# Mutating a helical minibinder against a TnsA N-terminal domain

A methionine closes the target chain and marks one edge of the binding site, which extends across a largely nonpolar group of strands to a loop bearing an aspartate. The target is a bacterial TnsA endonuclease N-terminal domain-containing protein, and the sequence shown may be just one domain of it. All structures and outcomes here are computed, and none comes from an experiment.

Target sequence: MMERLEADPMVRKWMKRHGITIPWIDGQKHQRRYVPDFFVEYVDGRKVMIEVKDPSRLDSNDVLRKRKAAEMWCRQRGIEYMLATM

Starting design: MSLEALKAAVLRGFDAFYRRLRRRMRGHSPAKRRRFRRMYRRIRRSLARKLARARDAREVSRQYALHRVILYVQMERVARGDPNAEAAAKRALQ

Co-folded model of the target and the binder:
Amino acid sequence: MMERLEADPMVRKWMKRHGITIPWIDGQKHQRRYVPDFFVEYVDGRKVMIEVKDPSRLDSNDVLRKRKAAEMWCRQRGIEYMLATM
Amino acid sequence: MSLEALKAAVLRGFDAFYRRLRRRMRGHSPAKRRRFRRMYRRIRRSLARKLARARDAREVSRQYALHRVILYVQMERVARGDPNAEAAAKRALQ
């Protein structure tokens, strides 16, 4: 039987202010850091990083660089990366 | 736990999450609190529909995480008086 905290069946941690920063390089070659919007850890150990995207804004090249860096960073650590368009 | 039992448990977890967020809205006007409750009802219906179609626990977990994010962001939009919160929710739930 799976051990539960707070009686939630799937989520061990759900955090907006999770403290994780991801490095990325902008188009001017400056090293930058960003904090994705949400981090989720499931009771089975799986982890998901969730970024919220406003569809009313066009993605600049720097936004695309940042997203690609985040996807790579997550993949290297076994973390799923999700984009929530809203 | 069966897939169907997991779906039911996730809906209960979603309702508990809503109650936590509702408490954060206590400092806001009755109109904002009612608006948030209406948003919760809409988002919950979407979660229930997506769970009905989910074929495994991985899909259930993705829908749960997504709908929790949607509800949280909509709480923030309603709290700041964003007139477009309903349209944003509709887009997110498509």

The binder has 94 residues. Its helix 3 lies across the site, with helix 1 beside target P9, M10 and W14, and helix 4 beside target P55 and the terminal M86. Each variant is made from, and compared with, the best design so far, called the parent. Mutations are always in the binder, and the target's residues are labelled as such.

## The two ends of the site

The first variant is A57S + A88S. In the starting design, A57 on helix 3 only grazes target M10, as A88 on helix 4 does target M86. The variant outperforms the start in silico and becomes the parent. S57 remains peripheral, near target M10 and R46, while S88 forms a hydrogen bond to the backbone of target M86. That bond may help, although the two serines are not tested separately.

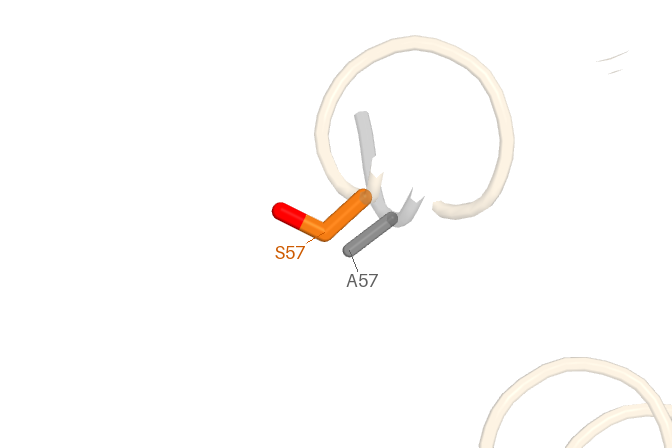
Close-up of A57S, with the old side chain in gray and the new one in orange; target residues, blue in these close-ups, are too distant to appear here. The close-ups each come from a single predicted structure, whose polar contacts are dashed; the description keeps to bonds found in a majority of the models.

I70Y replaces a helix 3 isoleucine that rests against target M86. This variant is predicted to bind more tightly and is carried forward. Y70 covers target A84 as well as M86, and binder L66 now meets target M82. The broad ring probably buries more of this nonpolar strand, enough to offset the loss of the S88 hydrogen bond.

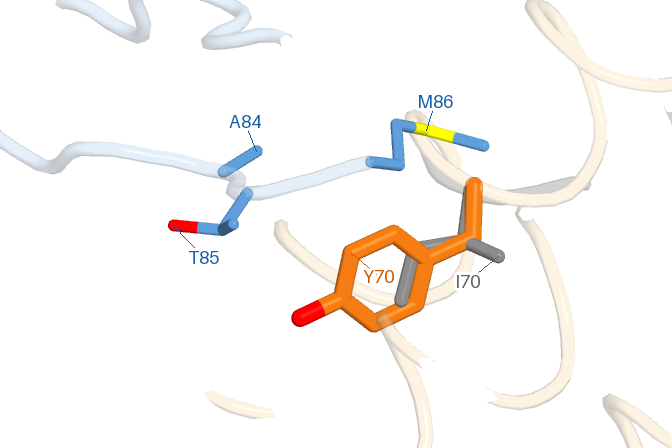
I70Y beside target A84, T85 and M86.

V60R + E76Q alters opposite ends of helix 3, where V60 contacts target M10 and E76 forms a salt bridge with target K16. The calculation strongly disfavors the pair, and the parent stays. No reliable binding mode emerges. Placing a charge against methionine and neutralizing a salt bridge could each be costly.

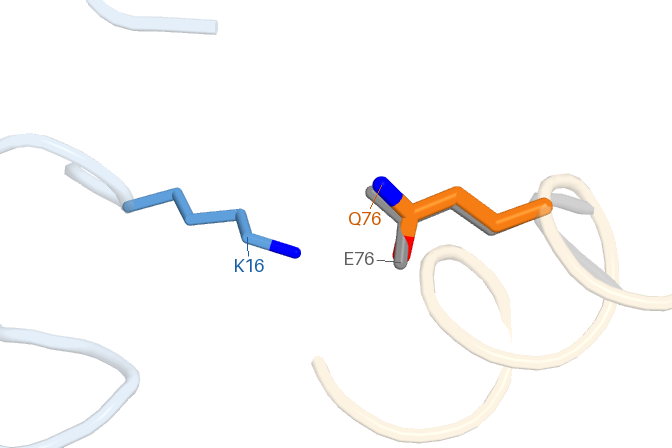
E76Q and target K16, with the variant placed on the parent's pose.

## Side chains facing target Y42 and M86

In A65S + R91V, the helix 3 alanine being replaced sits against target Y42, and the helix 4 arginine lightly brushes target P55. By the model, this variant is far less likely to bind, so it is dropped. Its placement on the target is uncertain. A hydroxyl may be poorly satisfied in the nonpolar surroundings of position 65, but R91V could also be responsible.

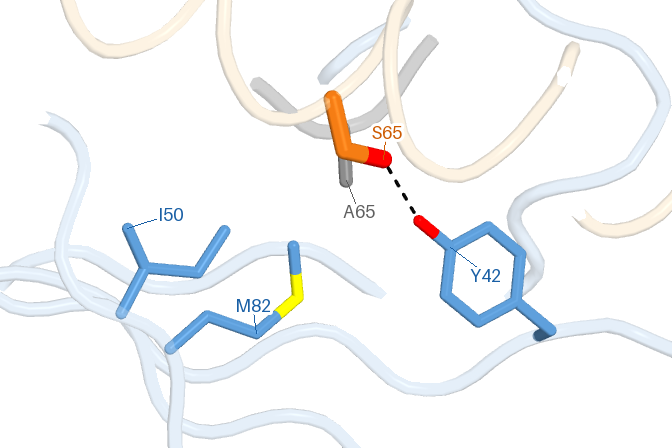
A65S among target Y42, I50 and M82.

A65K + A92V again changes the alanine facing target Y42, along with a helix 4 alanine that touches target M86. It underperforms by a wide margin in silico and is not kept. The model cannot settle on a complex. Lysine would bring a charge into a hydrophobic patch, and the branched valine may fit poorly in a tight helical contact.

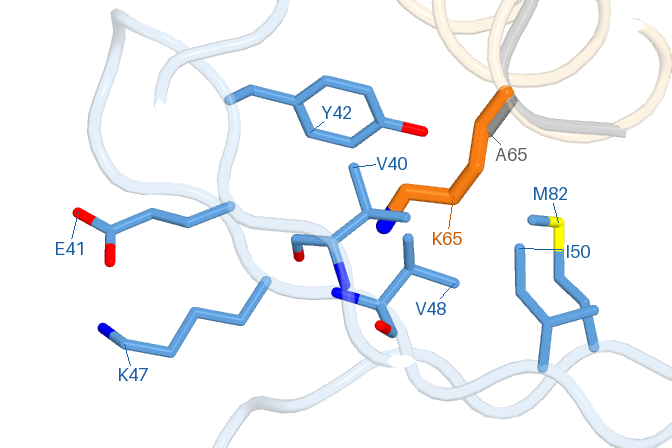
A65K placed on the parent's pose, near target V40, Y42, I50 and M82.

V73G + A92L involves both helices around target M86: V73 contacts it and target F38 from helix 3, and A92 contacts it from helix 4. Predicted binding is much weaker, leaving the parent unchanged. No dependable pose is found. Glycine removes a packing side chain and tends to destabilize helices, while leucine may crowd the methionine.

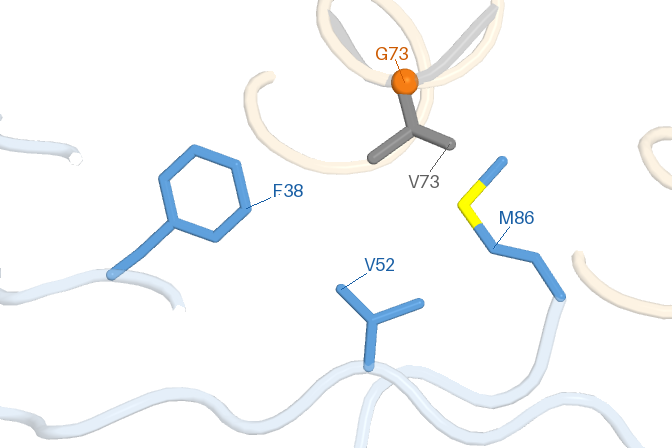
V73G placed on the parent's pose, with target F38, V52 and M86.

S61R changes a helix 3 serine that lies against target M10 and Y42, hydrogen bonding to target R46 and, through a backbone contact, to Y42. This single mutation is strongly disfavored by the calculation and is discarded. The binder no longer docks convincingly. Arginine is probably too long for so close an approach, and its charge would lie near that of target R46.

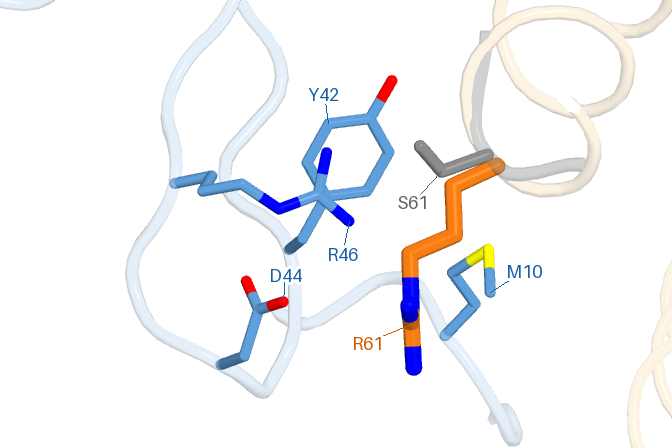
S61R placed on the parent's pose, near target M10, Y42, D44 and R46.

## Helix 1 and the strand-facing side of helix 3

R23E reverses the charge of a helix 1 residue with no persistent target contact. The variant performs about as well as the parent in silico and is not adopted. E23 also makes no lasting contact, which probably explains why the charge matters little.

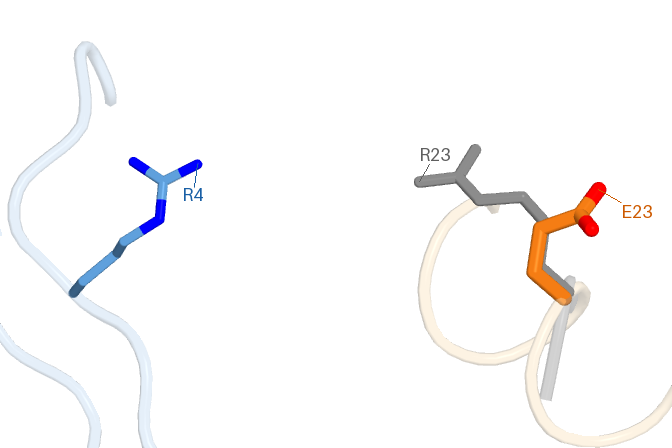
R23E and target R4.

A9L enlarges a helix 1 side chain that rests on target P9. The variant is predicted to bind more weakly, and alanine is retained. L9 still touches the proline, but binder S61 loses target M10 and binder A65 loses target Y42. The extra bulk may prop helix 3 away from the surface.

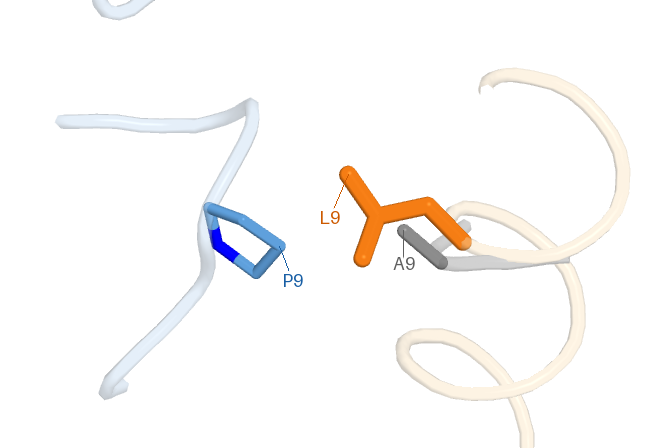
A9L against target P9.

L66F + Y70K changes neighboring turns of helix 3, where L66 covers target M82 and A84, and Y70 covers target A84 and M86. The pair falls far short of the parent in silico and is set aside. F66 preserves the leucine's contacts, but K70 reaches only M86, and binder R77 loses its hydrogen bond to that residue's backbone. A flexible, charged chain is plausibly a poor substitute for the ring, though phenylalanine may share the blame.

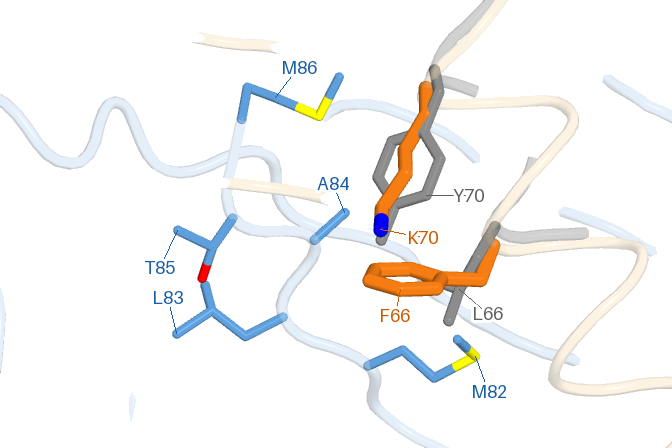
L66F + Y70K along the target segment from M82 to M86.

The next variant is M39L + S61G + A65I. M39, on helix 2, has no regular target contact; S61 sits among target M10, Y42 and R46; and A65 touches target Y42. The calculation favors this combination, which becomes the parent. I65 spans target V40, Y42 and I50, G61 only skims M10 and Y42, and L39 stays out of the interface.

Filling the nonpolar patch may outweigh the loss of the serine's hydrogen bonds, the salt bridge from binder R58 to target E80, and the contact of binder V69 with target I50. Glycine might also make room for the isoleucine, but no mutation is isolated here.

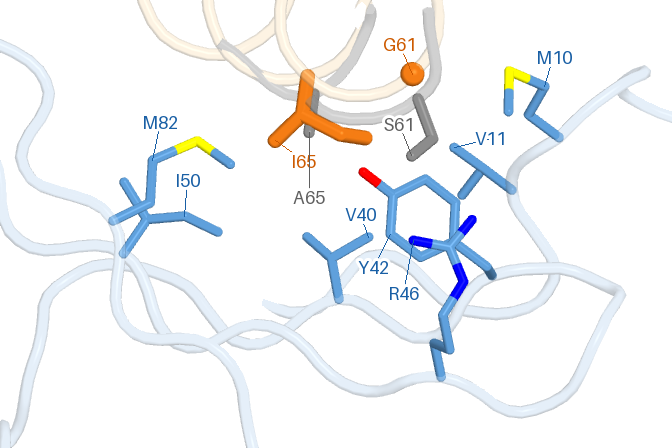
A65I and S61G with target M10, V11, V40, Y42, R46 and I50.

## Around target D8, W14 and F38

L6A + R68Y + S88L touches three helices. L6 lies on target M10, R68 pairs with target D8 while resting along target V11 and W14, and S88 grazes target M86. By the model, the variant is much less likely to bind, and the parent stands. It yields no trustworthy complex. Removing the salt bridge and trimming the contact with M10 are both plausible causes, and the role of L88 is unknown.

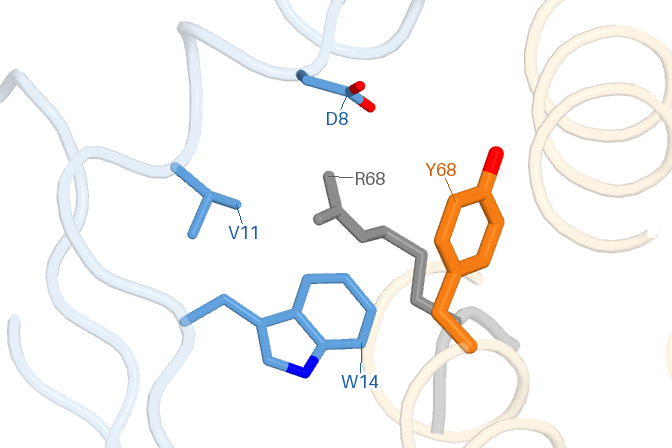
R68Y near target D8, V11 and W14.

Y64H + I65L changes adjacent helix 3 residues. Y64 hydrogen bonds to target D8 and nestles against D8, M10 and V11, while I65 covers target V40, Y42 and I50. The variant is predicted to bind far more weakly and is rejected. The binder shifts: H64 merely brushes target E6, L65 keeps V40 and I50 but misses Y42, and helix 1 loses its contacts with target P9 and M10. New contacts, including a hydrogen bond from binder S88 to target D54, do not appear to compensate. Histidine may be too short to stand in for tyrosine, and leucine's different branching may also matter.

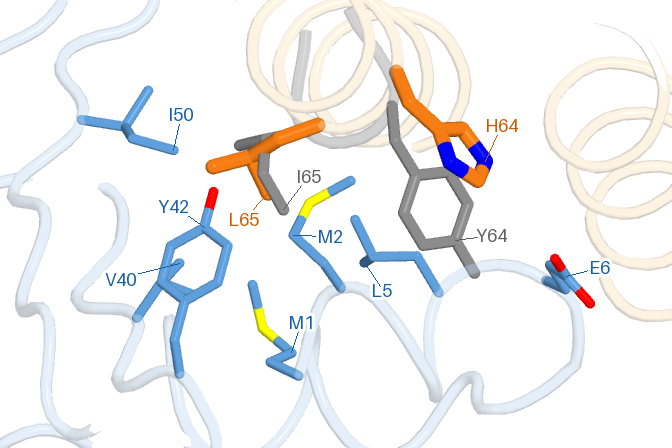
I65L and Y64H with target residues including E6, V40, Y42 and I50.

V69F + V73L enlarges two helix 3 valines, the first touching target W14 and F38, the second target F38, V52 and M86. It greatly underperforms in silico, so both valines remain. F69 adds target V40 and I50, but L73 loses M86 and the binder moves. Although helix 4 gains contacts, binder L6 leaves target M10, Y64 leaves target V11, and R62 loses its salt bridge with target E80. The added volume probably prevents the helix from seating as before.

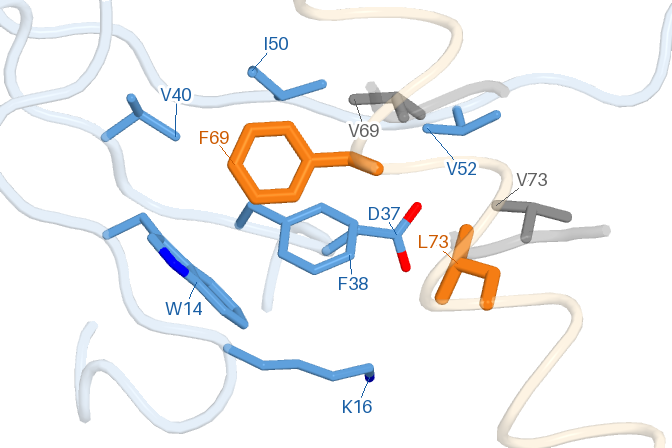
V69F + V73L with target W14, F38, V40, I50 and V52.

In G13A + F17L + R68M, helix 1 residues G13 and F17 start out skimming target D8 and P9 and contacting target W14, respectively. R68 bridges to target D8 and lies along V11 and W14. The calculation disfavors the variant, and it is not kept. A13 and L17 retain their predecessors' contacts, whereas M68 keeps only W14. Other contacts are traded around target M10, A84 and M86. The missing salt bridge is a likely cost, though it is not separated from the helix 1 changes.

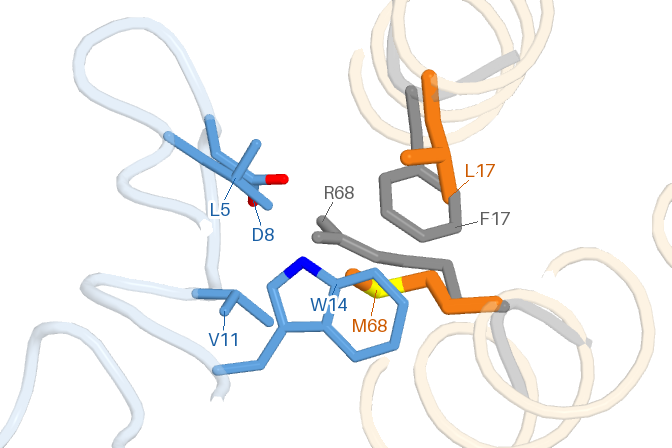
R68M and F17L with target L5, D8, V11 and W14.

A9V + Y64N + R68A replaces the alanine on target P9 and both Y64 and R68, the polar partners of target D8. Binding is predicted to be much weaker, and the parent is retained. The model finds no credible arrangement. The shorter side chains probably cannot reach the aspartate or cover the nearby nonpolar residues, and valine adds bulk where leucine was unfavorable.

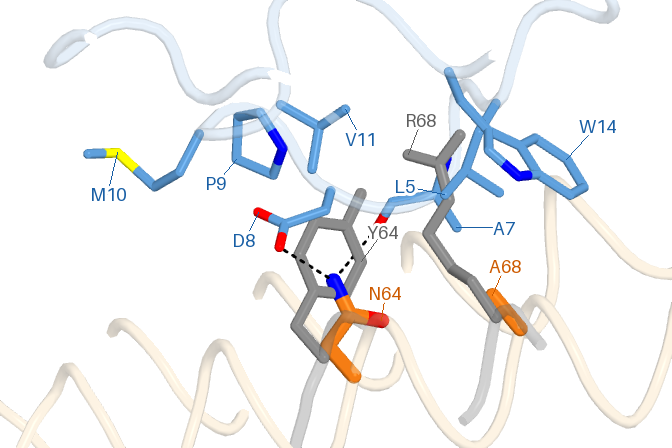
Y64N and R68A near target D8, M10, V11 and W14.

Y64R + R68Y exchanges the tyrosine and arginine that engage target D8 and between them cover target M10, V11 and W14. By the model, the swap is far less likely to bind, and it goes no further. R64 forms a salt bridge with D8 and a hydrogen bond to the backbone of target A7, while Y68 meets target L5. However, the binder shifts and helix 1 leaves target P9 and M10. A salt bridge alone thus seems insufficient without the original packing geometry.

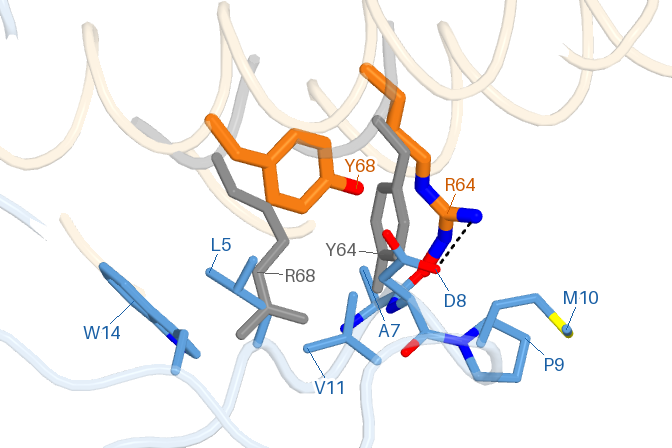
Y64R + R68Y with target L5, A7, D8, M10, V11 and W14.

## Helices 3 and 4 at the target's terminus

Q74L + A85I changes a helix 3 glutamine that touches target M86 and a helix 4 alanine with no sustained target contact. The variant outperforms the parent in silico and replaces it. L74 keeps the methionine contact, and I85 remains off the interface. Binder R91 now forms a salt bridge with target D54, lies against target P55 and hydrogen bonds to the M86 backbone. Leucine may suit the methionine better, and either mutation might help position helix 4, but the contacts do not establish why R91 engages.

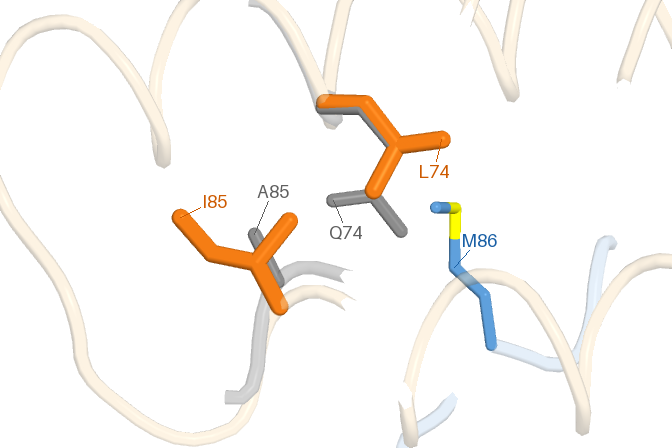
Q74L + A85I with target M86.

## What the target wants from a binder

The best design overall carries M39L + A57S + S61G + A65I + I70Y + Q74L + A85I + A88S. It is predicted to bind much more tightly than the starting design, and its interface is modelled with confidence.

Final design: MSLEALKAAVLRGFDAFYRRLRRRMRGHSPAKRRRFRRLYRRIRRSLARKLARARDSREVGRQYILHRVYLYVLMERVARGDPNIEASAKRALQ

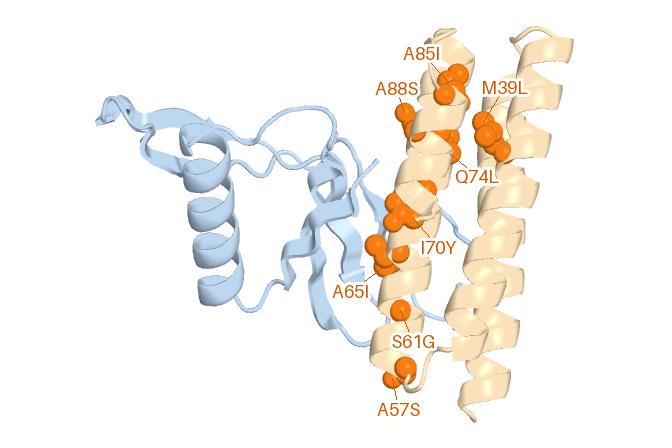
The whole final complex, with the target in pale blue, the binder in pale orange and side chains that differ from the start as orange spheres.

The predictions favor a closely fitted hydrophobic face on helix 3. I65 covers target V40, Y42 and I50, L66 covers target M82 and A84, and the compact V69 and V73 sit on target F38. Target M86 is surrounded by binder Y70, V73, L74 and A92, with tyrosine preferred over isoleucine at position 70. On helix 1, L6, V10 and F17 supply nonpolar cover for target M10 and W14.

Polar partners border this face. The favored designs keep Y64 and R68, in that order, at target D8, and E76 opposite target K16, while the best also brings R91 to target D54. Binder positions 9 and 61 appear to need small side chains.

The calculations argue against leucine at position 9 and arginine at position 61. With less certainty, because these mutations come in combinations, they also disfavor polar or charged residues at 65, lysine at 70, more bulk at 69, 73 or 92, and replacement of either partner of target D8.